Designing a minibinder against a Fulvivirga DUF2383 domain-containing protein

Target, the DUF2383 domain-containing protein from Fulvivirga: MRKMRLLIAAFVMGFCATVANAQSEEITDENLRRYALMMETVDAMKSEISVLTNEMIKNQEGMTGKRYLELSKGEGEPASEFEQKFMENITKMQDERKEAIGDVVQILATKMLPDGGKAYKAIKSALGSDESVKSRYNAILAEIQSPAEGA

Starting binder: QKFFSSDEEFEELQKRFFVLISKKFKKLFKRIKRRSGVPDELLDILQEAFNYYLSYKKRRLKQ

A model of the two together, with the target as the first chain:
Amino acid sequence: MRKMRLLIAAFVMGFCATVANAQSEEITDENLRRYALMMETVDAMKSEISVLTNEMIKNQEGMTGKRYLELSKGEGEPASEFEQKFMENITKMQDERKEAIGDVVQILATKMLPDGGKAYKAIKSALGSDESVKSRYNAILAEIQSPAEGA
Amino acid sequence: QKFFSSDEEFEELQKRFFVLISKKFKKLFKRIKRRSGVPDELLDILQEAFNYYLSYKKRRLKQ
């Protein structure tokens, strides 16, 4: 049991060193920082869609969150003419905002990161699959978001 | 018994929401500038993207 824990610790340290070398070749701390800055902005835009959707549901007489979910999944009673129009309005709003946010991501990926969006795609992929890159990214996020001193 | 919300009511709700979002982004950019030491070039790019996002509704209404 103790030998297995020591082997695990040694493996982790060796693994960290390997990841640091990969970082220097493709994904730099500066590009991760730029990625973090743009994603703070993009995530704020994305969160607005959900909040507005909920506000539209709350402001619609005869609609509930539960009924909205049924309609979106094609479950429950068939949609009335009123319910069809409401769902069309929400979908139009969501699609228009998603399209605008997609344009924003393209602008930021090409202007804040190098290689015409290739660095953006490489970082996005690595954050989903590479624990070392994710760990570095989270450290950079913590630095950006940290309160002044005492933390 | 049920009542359609008008397209004008949906549009007005969205406009009010954009005002709230603008305030949220101003606070975000102030925090980014103060805490991260971000070069002005990057802040300008972020501001450009935000201005693009805010203006999408005007472009859609016009066309």

All structures and outcomes here were computed rather than measured, and real binding may differ.

1. Proline in place of Gln1, at the binder's flexible N-terminus, was evaluated for its effect on binding, and the prediction was neutral. Glutamine had made no lasting contact, and proline only grazed target Glu61 and Phe82. The starting design remained the baseline.

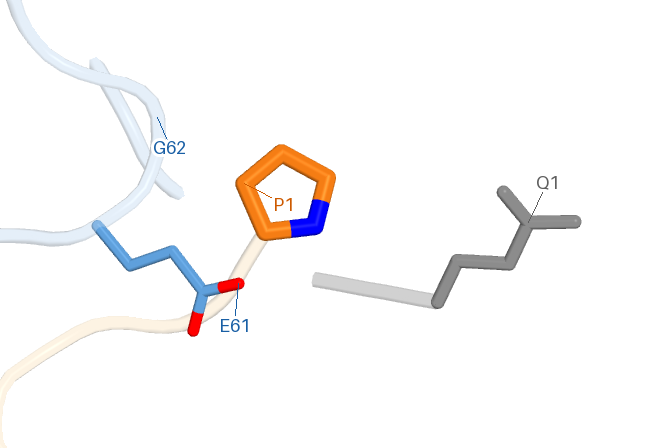
Proline in place of Gln1 near target Glu61 and Gly62, with the old binder laid onto the new pose, the old side chain gray, the new one orange and target residues blue. Each close-up shows one of several predicted models, with close polar atoms joined by dashes; the text goes by what most predictions agree on, which may be fewer bonds.

2. Valine in place of Leu46 and histidine in place of Tyr52, both in helix 2, made for a worse predicted binder. Valine traded target Leu108 for Leu37 and Thr41 while keeping Met112. The shorter histidine still reached target Ile107 but lost tyrosine's hydrogen bond to Asp103. Either change could have been responsible, and neither was kept.

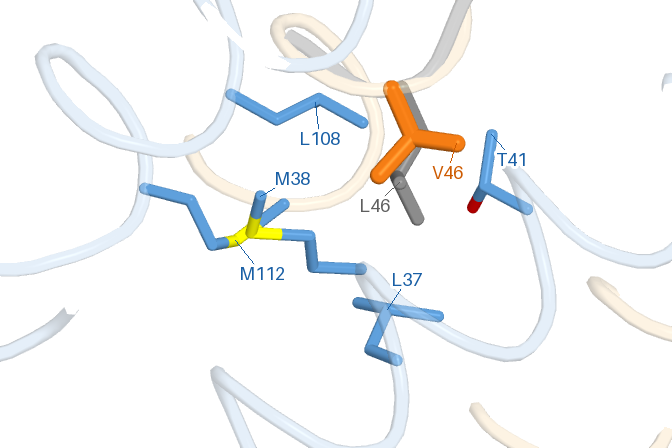
Valine in place of Leu46, with target Leu37, Thr41, Leu108 and Met112.

3. Judged against the baseline, methionine in place of Tyr53 and leucine in place of Tyr56, in helix 2, conferred greatly diminished predicted binding. Methionine preserved the nonpolar contacts with target Met45, Ala100 and Ile101, but not the hydrogen bonds to target Glu48 and Arg97. Leucine touched only target Arg97, giving up a hydrogen bond there and contact with Glu96 and Ala100. This surface probably favored broad aromatic rings, and the tyrosines stayed.

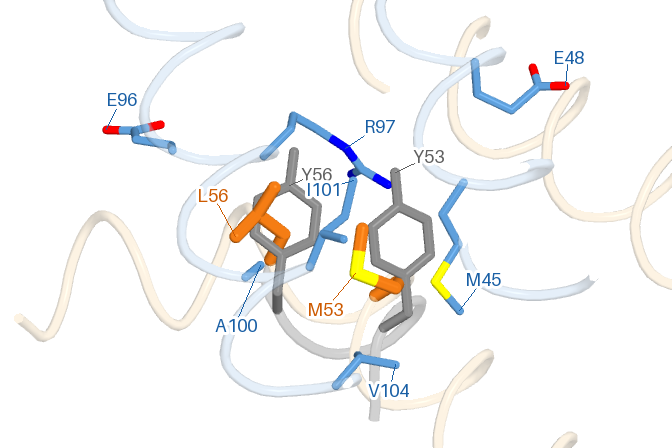
Methionine in place of Tyr53 and leucine in place of Tyr56, with target Met45, Glu48, Arg97 and Ala100.

4. Binding was modelled for alanine in place of Phe25 and valine in place of Ser36, in helix 1, which together hurt it. The phenyl ring had covered target Thr41, Ala44 and Met45, all beyond alanine's reach. Valine retained serine's backbone hydrogen bond to target Arg33, so the lost ring was the likelier cause. Both were discarded.

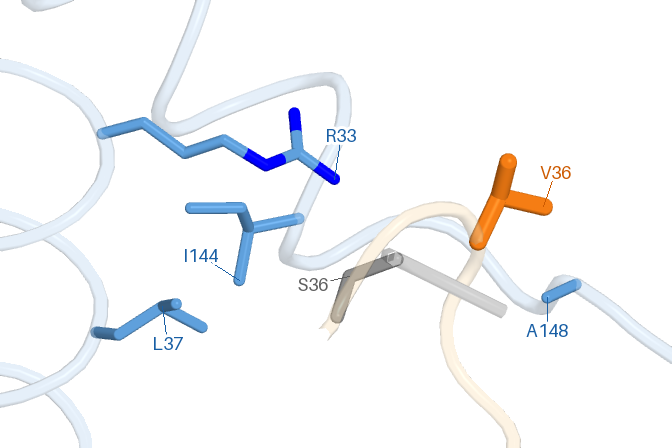
Valine in place of Ser36, with target Arg33, Leu37, Ile144 and Ala148.

5. For alanine in place of Arg35 (helix 1) and methionine in place of Leu46 (helix 2), the computed verdict was neutral. Alanine gave up arginine's hydrogen bond to the backbone of target Ser146, and methionine held target Met112 but not Leu108. These losses appeared tolerable, and the baseline stood.

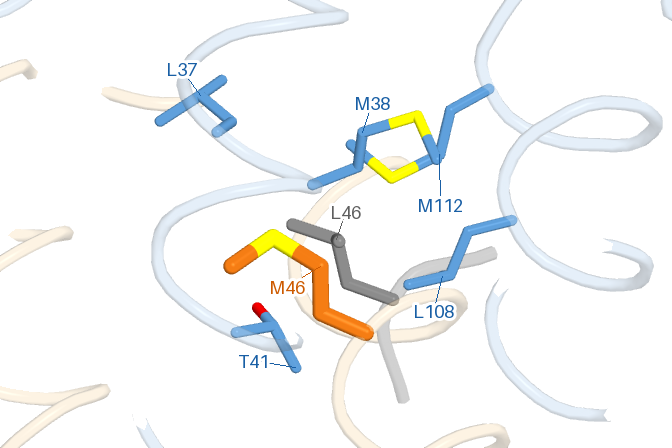
Methionine in place of Leu46, with target Leu37, Leu108 and Met112.

6. Asparagine in place of Phe10, isoleucine in place of Phe17 and lysine in place of Ile21, all in helix 1, made for a weaker binder in the model. Asparagine only brushed target Met56 and Asn89, where the ring had rested. Isoleucine kept target Leu52 but exchanged Glu48 and Val51 for Glu55, while lysine lay against target Glu48 and Val51 without forming a salt bridge. Lost hydrophobic burial was a plausible cause, and the variant was dropped.

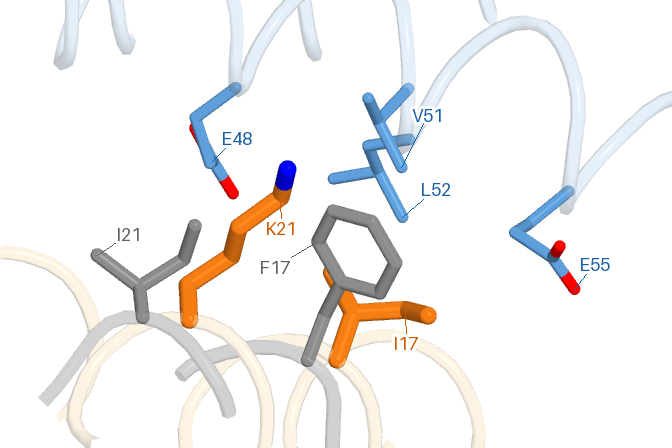
Isoleucine in place of Phe17 and lysine in place of Ile21, with target Glu48, Val51, Leu52 and Glu55.

7. Relative to the baseline, glutamine in place of Phe17 (helix 1) and glutamate in place of Leu42 (helix 2) conferred improved predicted binding. Leucine had lain against target Arg34 and Met112. Glutamate kept Met112 and formed salt bridges with target Arg33 and Arg34, which presumably outweighed repulsion from nearby Glu30. Glutamine retained only target Leu52 from the ring's contacts. The two changes were not tested separately, and both entered the baseline.

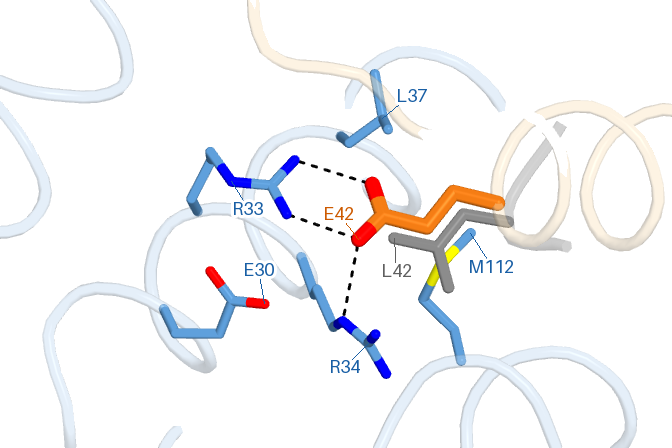
Glutamate in place of Leu42, with target Glu30, Arg33, Arg34 and Met112.

8. Tyrosine in place of Arg31, in helix 1, was predicted to hurt binding. It hydrogen-bonded to the backbone of target Ser146 and met Pro147 and Ala148, but the salt bridges from binder positions 31 and 35 to target Glu40 disappeared. Contacts with a loop apparently did not compensate, and arginine stayed.

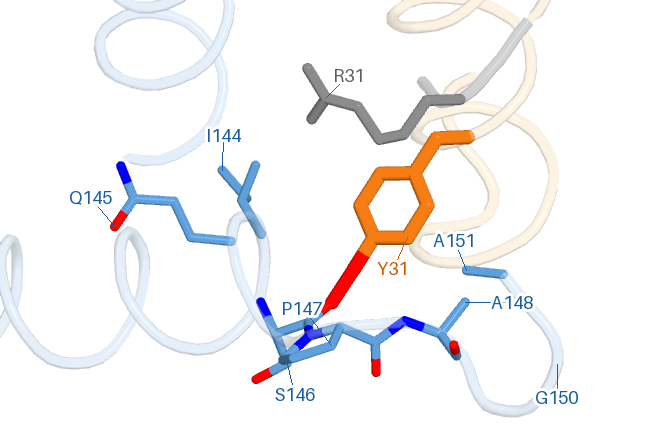
Tyrosine in place of Arg31, with target Ser146, Pro147 and Ala148.

9. Phenylalanine in place of Tyr56, in helix 2, was evaluated, and the prediction was favorable. In this baseline the tyrosine touched target Glu96 and Ala100 without hydrogen bonding. Phenylalanine kept both and added Arg97. Removing an unpartnered hydroxyl may have lowered the cost of burying the ring. The change was carried forward.

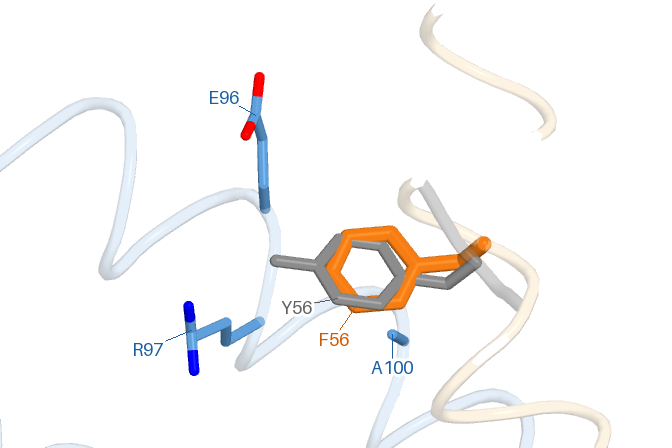
Phenylalanine in place of Tyr56, with target Glu96, Arg97 and Ala100.

10. Tyrosine in place of Phe10 and isoleucine in place of Lys24 (helix 1), with histidine in place of Tyr52 (helix 2), made for a worse predicted binder. Position 10 lost target Met56 and Met93. Isoleucine touched target Ala44 but could not replace lysine's salt bridge to target Glu48, and histidine again lacked the hydrogen bond to target Asp103. None was adopted.

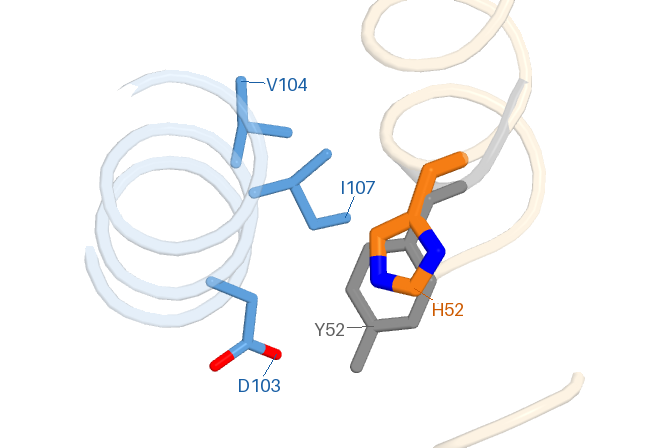
Histidine in place of Tyr52, with target Asp103, Val104 and Ile107.

11. Compared with the baseline, tyrosine in place of Phe10 and phenylalanine in place of Ile32, in helix 1, conferred essentially no change in predicted binding. Tyrosine held target Met56 but not Met93. Isoleucine had touched only target Leu37, whereas phenylalanine also reached Glu40 and Ile144. The baseline was retained.

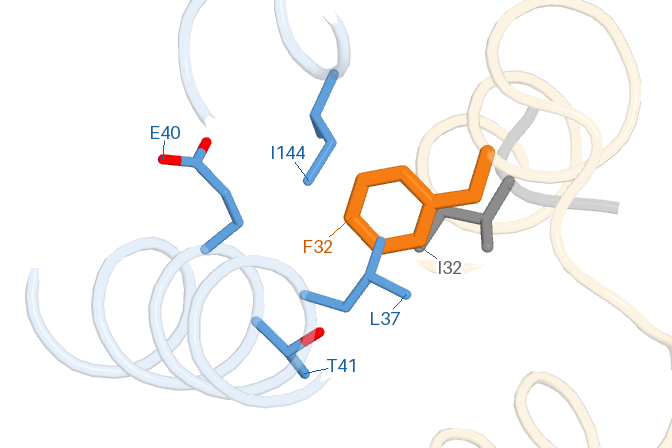
Phenylalanine in place of Ile32, with target Leu37, Glu40 and Ile144.

12. Binding was modelled for phenylalanine in place of Ile32 alone, which neither helped nor hurt. The ring made the same contacts, but binder Arg35 lost target Ile144, so the gain may have been merely an exchange. The result also implied that tyrosine at binder position 10 had been roughly neutral. Isoleucine stayed.

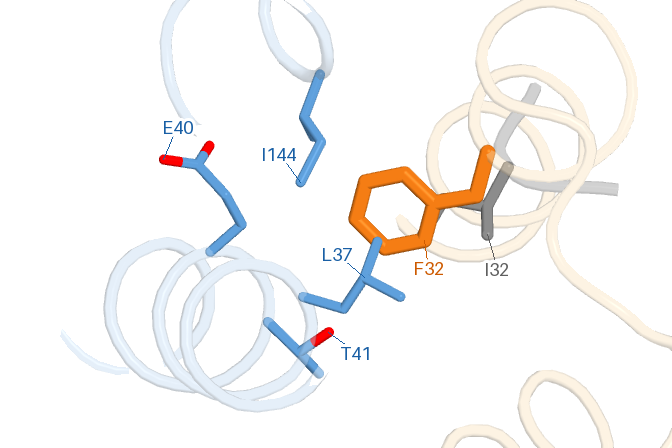
Phenylalanine in place of Ile32, with target Leu37, Glu40, Thr41 and Ile144.

13. For leucine in place of Phe3 (N-terminal loop), serine in place of Phe25 (helix 1) and glutamine in place of Arg60 (helix 2), the prediction was strongly unfavorable. Leucine found target Phe82 and Lys85, where phenylalanine had only skimmed Gln60. However, serine vacated the patch at target Thr41, Ala44 and Met45, and uncharged glutamine lost the salt bridge to target Glu96. These losses probably dominated, and the variant was discarded.

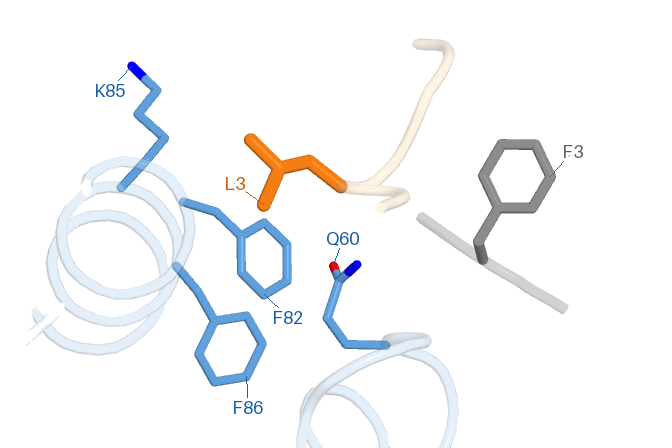
Leucine in place of Phe3 near target Gln60, Phe82 and Lys85, with the old binder laid onto the new pose.

14. Leucine in place of Gln17 and tyrosine in place of Phe25 (helix 1), with lysine in place of the binder's Glu48 (helix 2), made for a far worse predicted binder. Leucine could not reproduce the hydrogen bonds that glutamine now made to target Arg97 and the backbone of target Glu48. Tyrosine hydrogen-bonded to the backbone of target Met45 but lost Thr41. The charge reversal removed a salt bridge to target Lys111. Any of these might have contributed, and none was kept.

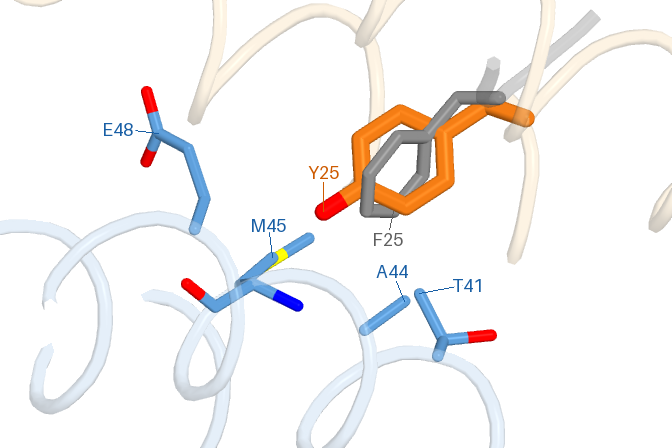
Tyrosine in place of Phe25, with target Thr41, Ala44, Met45 and Glu48.

15. Judged against the newer baseline, tyrosine in place of Arg31 again conferred diminished predicted binding. This time arginine had no stable contact to lose, and tyrosine merely grazed target Ile144 and Ala148, so the earlier salt bridge could not be the whole explanation. In both variants binder Arg35 lost target Ile144, but the cause remained uncertain. Arg31 was retained.

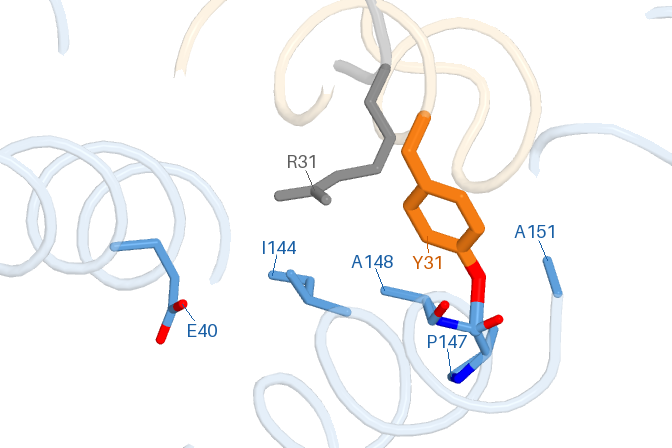
Tyrosine in place of Arg31, with target Glu40, Ile144 and Ala148.

16. Binding was modelled for lysine in place of Glu8 and phenylalanine in place of Ile32 (helix 1), with glutamine in place of Lys57 (helix 2), which together helped it. Position 8 made no lasting contact before or after, and Phe32 again spanned target Leu37, Glu40 and Ile144. Glutamine settled against target Arg97, whereas lysine had only brushed Glu96, and a neutral side chain may have suited that positive neighbor better. Since Phe32 alone had been neutral, the gain probably required at least one of the other changes. All three entered the baseline.

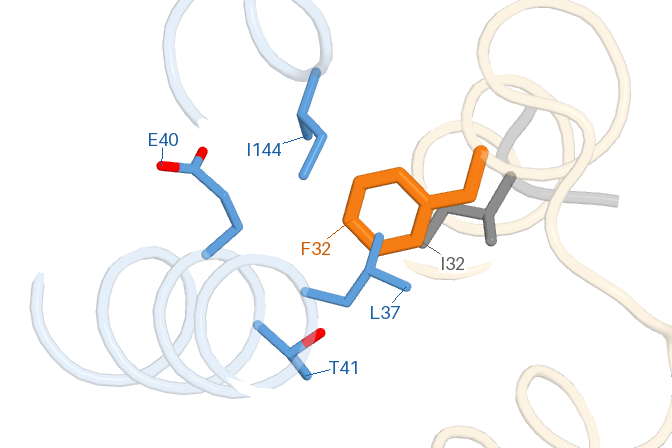
Phenylalanine in place of Ile32, beside target Leu37, Glu40, Thr41 and Ile144.

17. Valine in place of Ser36 (helix 1) and valine in place of Leu46 (helix 2) were evaluated, and the prediction was neutral. Position 36 lost only faint contacts, while position 46 traded target Leu108 and Met112 for Leu37. Although the baseline differed, this tolerance pointed toward binder His52 and Ala25 as the liabilities in variants 2 and 4. Neither valine was kept.

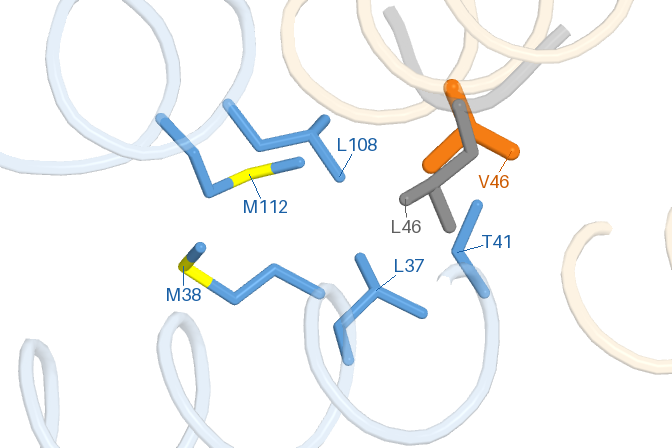
Valine in place of Leu46, with target Leu37, Leu108 and Met112.

18. Arginine in place of Ile21 (helix 1), with phenylalanine in place of Leu46 and tyrosine in place of Gln57 (helix 2), made for a far worse predicted binder. The model could not place this variant reliably, so no new contacts could be read. The original residues had met target Glu48, Leu108, Met112 and Arg97. Each replacement was larger, making crowding a possible but unproven cause. The baseline stood.

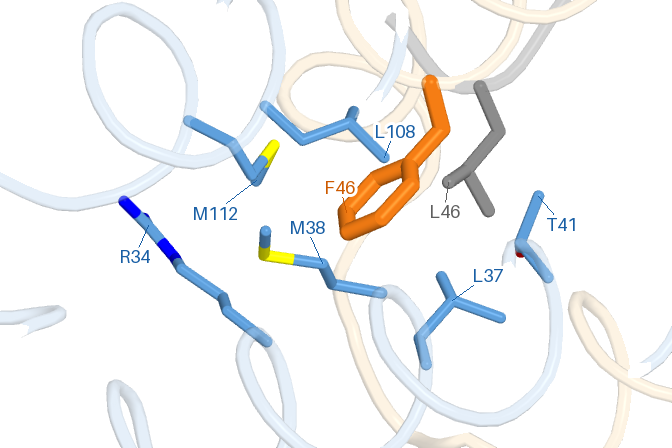
Phenylalanine in place of Leu46, with target Leu37, Thr41, Leu108 and Met112.

Variant 16 was the best overall, with a confidently modelled interface and far better predicted binding than the start. It carried Lys8, Gln17, Phe32, Glu42, Phe56 and Gln57.

Final binder: QKFFSSDKEFEELQKRQFVLISKKFKKLFKRFKRRSGVPDEELDILQEAFNYYLSFQKRRLKQ

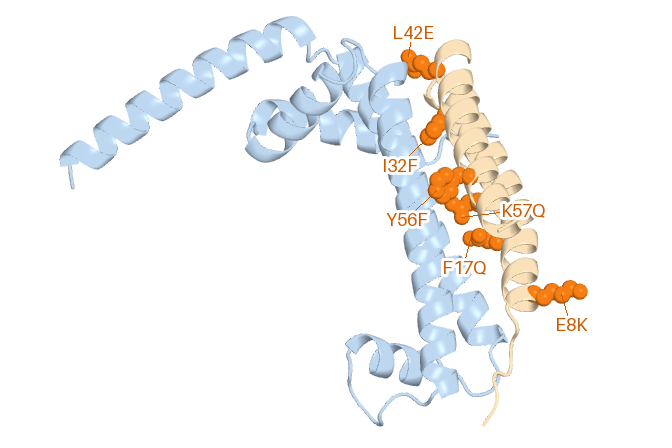
The final complex, with the target pale blue, the binder pale orange and side chains that differ from the start as orange spheres.

The predictions favored two helices with an aromatic center: binder Phe25 over target Thr41, Ala44 and Met45, Tyr53 against Met45, Ala100 and Ile101, and Phe56 beside Ala100. Binder position 10 suited an aromatic ring near target Met56, while position 46 accepted several aliphatic side chains near target Leu37, Leu108 and Met112.

Around this center, the favored designs matched the target's polar groups. Binder Glu42 paired with target Arg33 and Arg34, binder Glu48 with target Lys111, and binder Lys24 with target Glu48. Binder Arg60 met target Glu96 and Glu99, Tyr52 hydrogen-bonded to target Asp103, and glutamines at 17 and 57 lay by target Arg97.

The predictions consistently disfavored tyrosine at binder position 31. On the weaker evidence of combined changes, they also argued against small residues at 25, histidine at 52, removing the rings at 53 and 56, reversing the charge at 48, and enlarging 21, 46 and 57 together.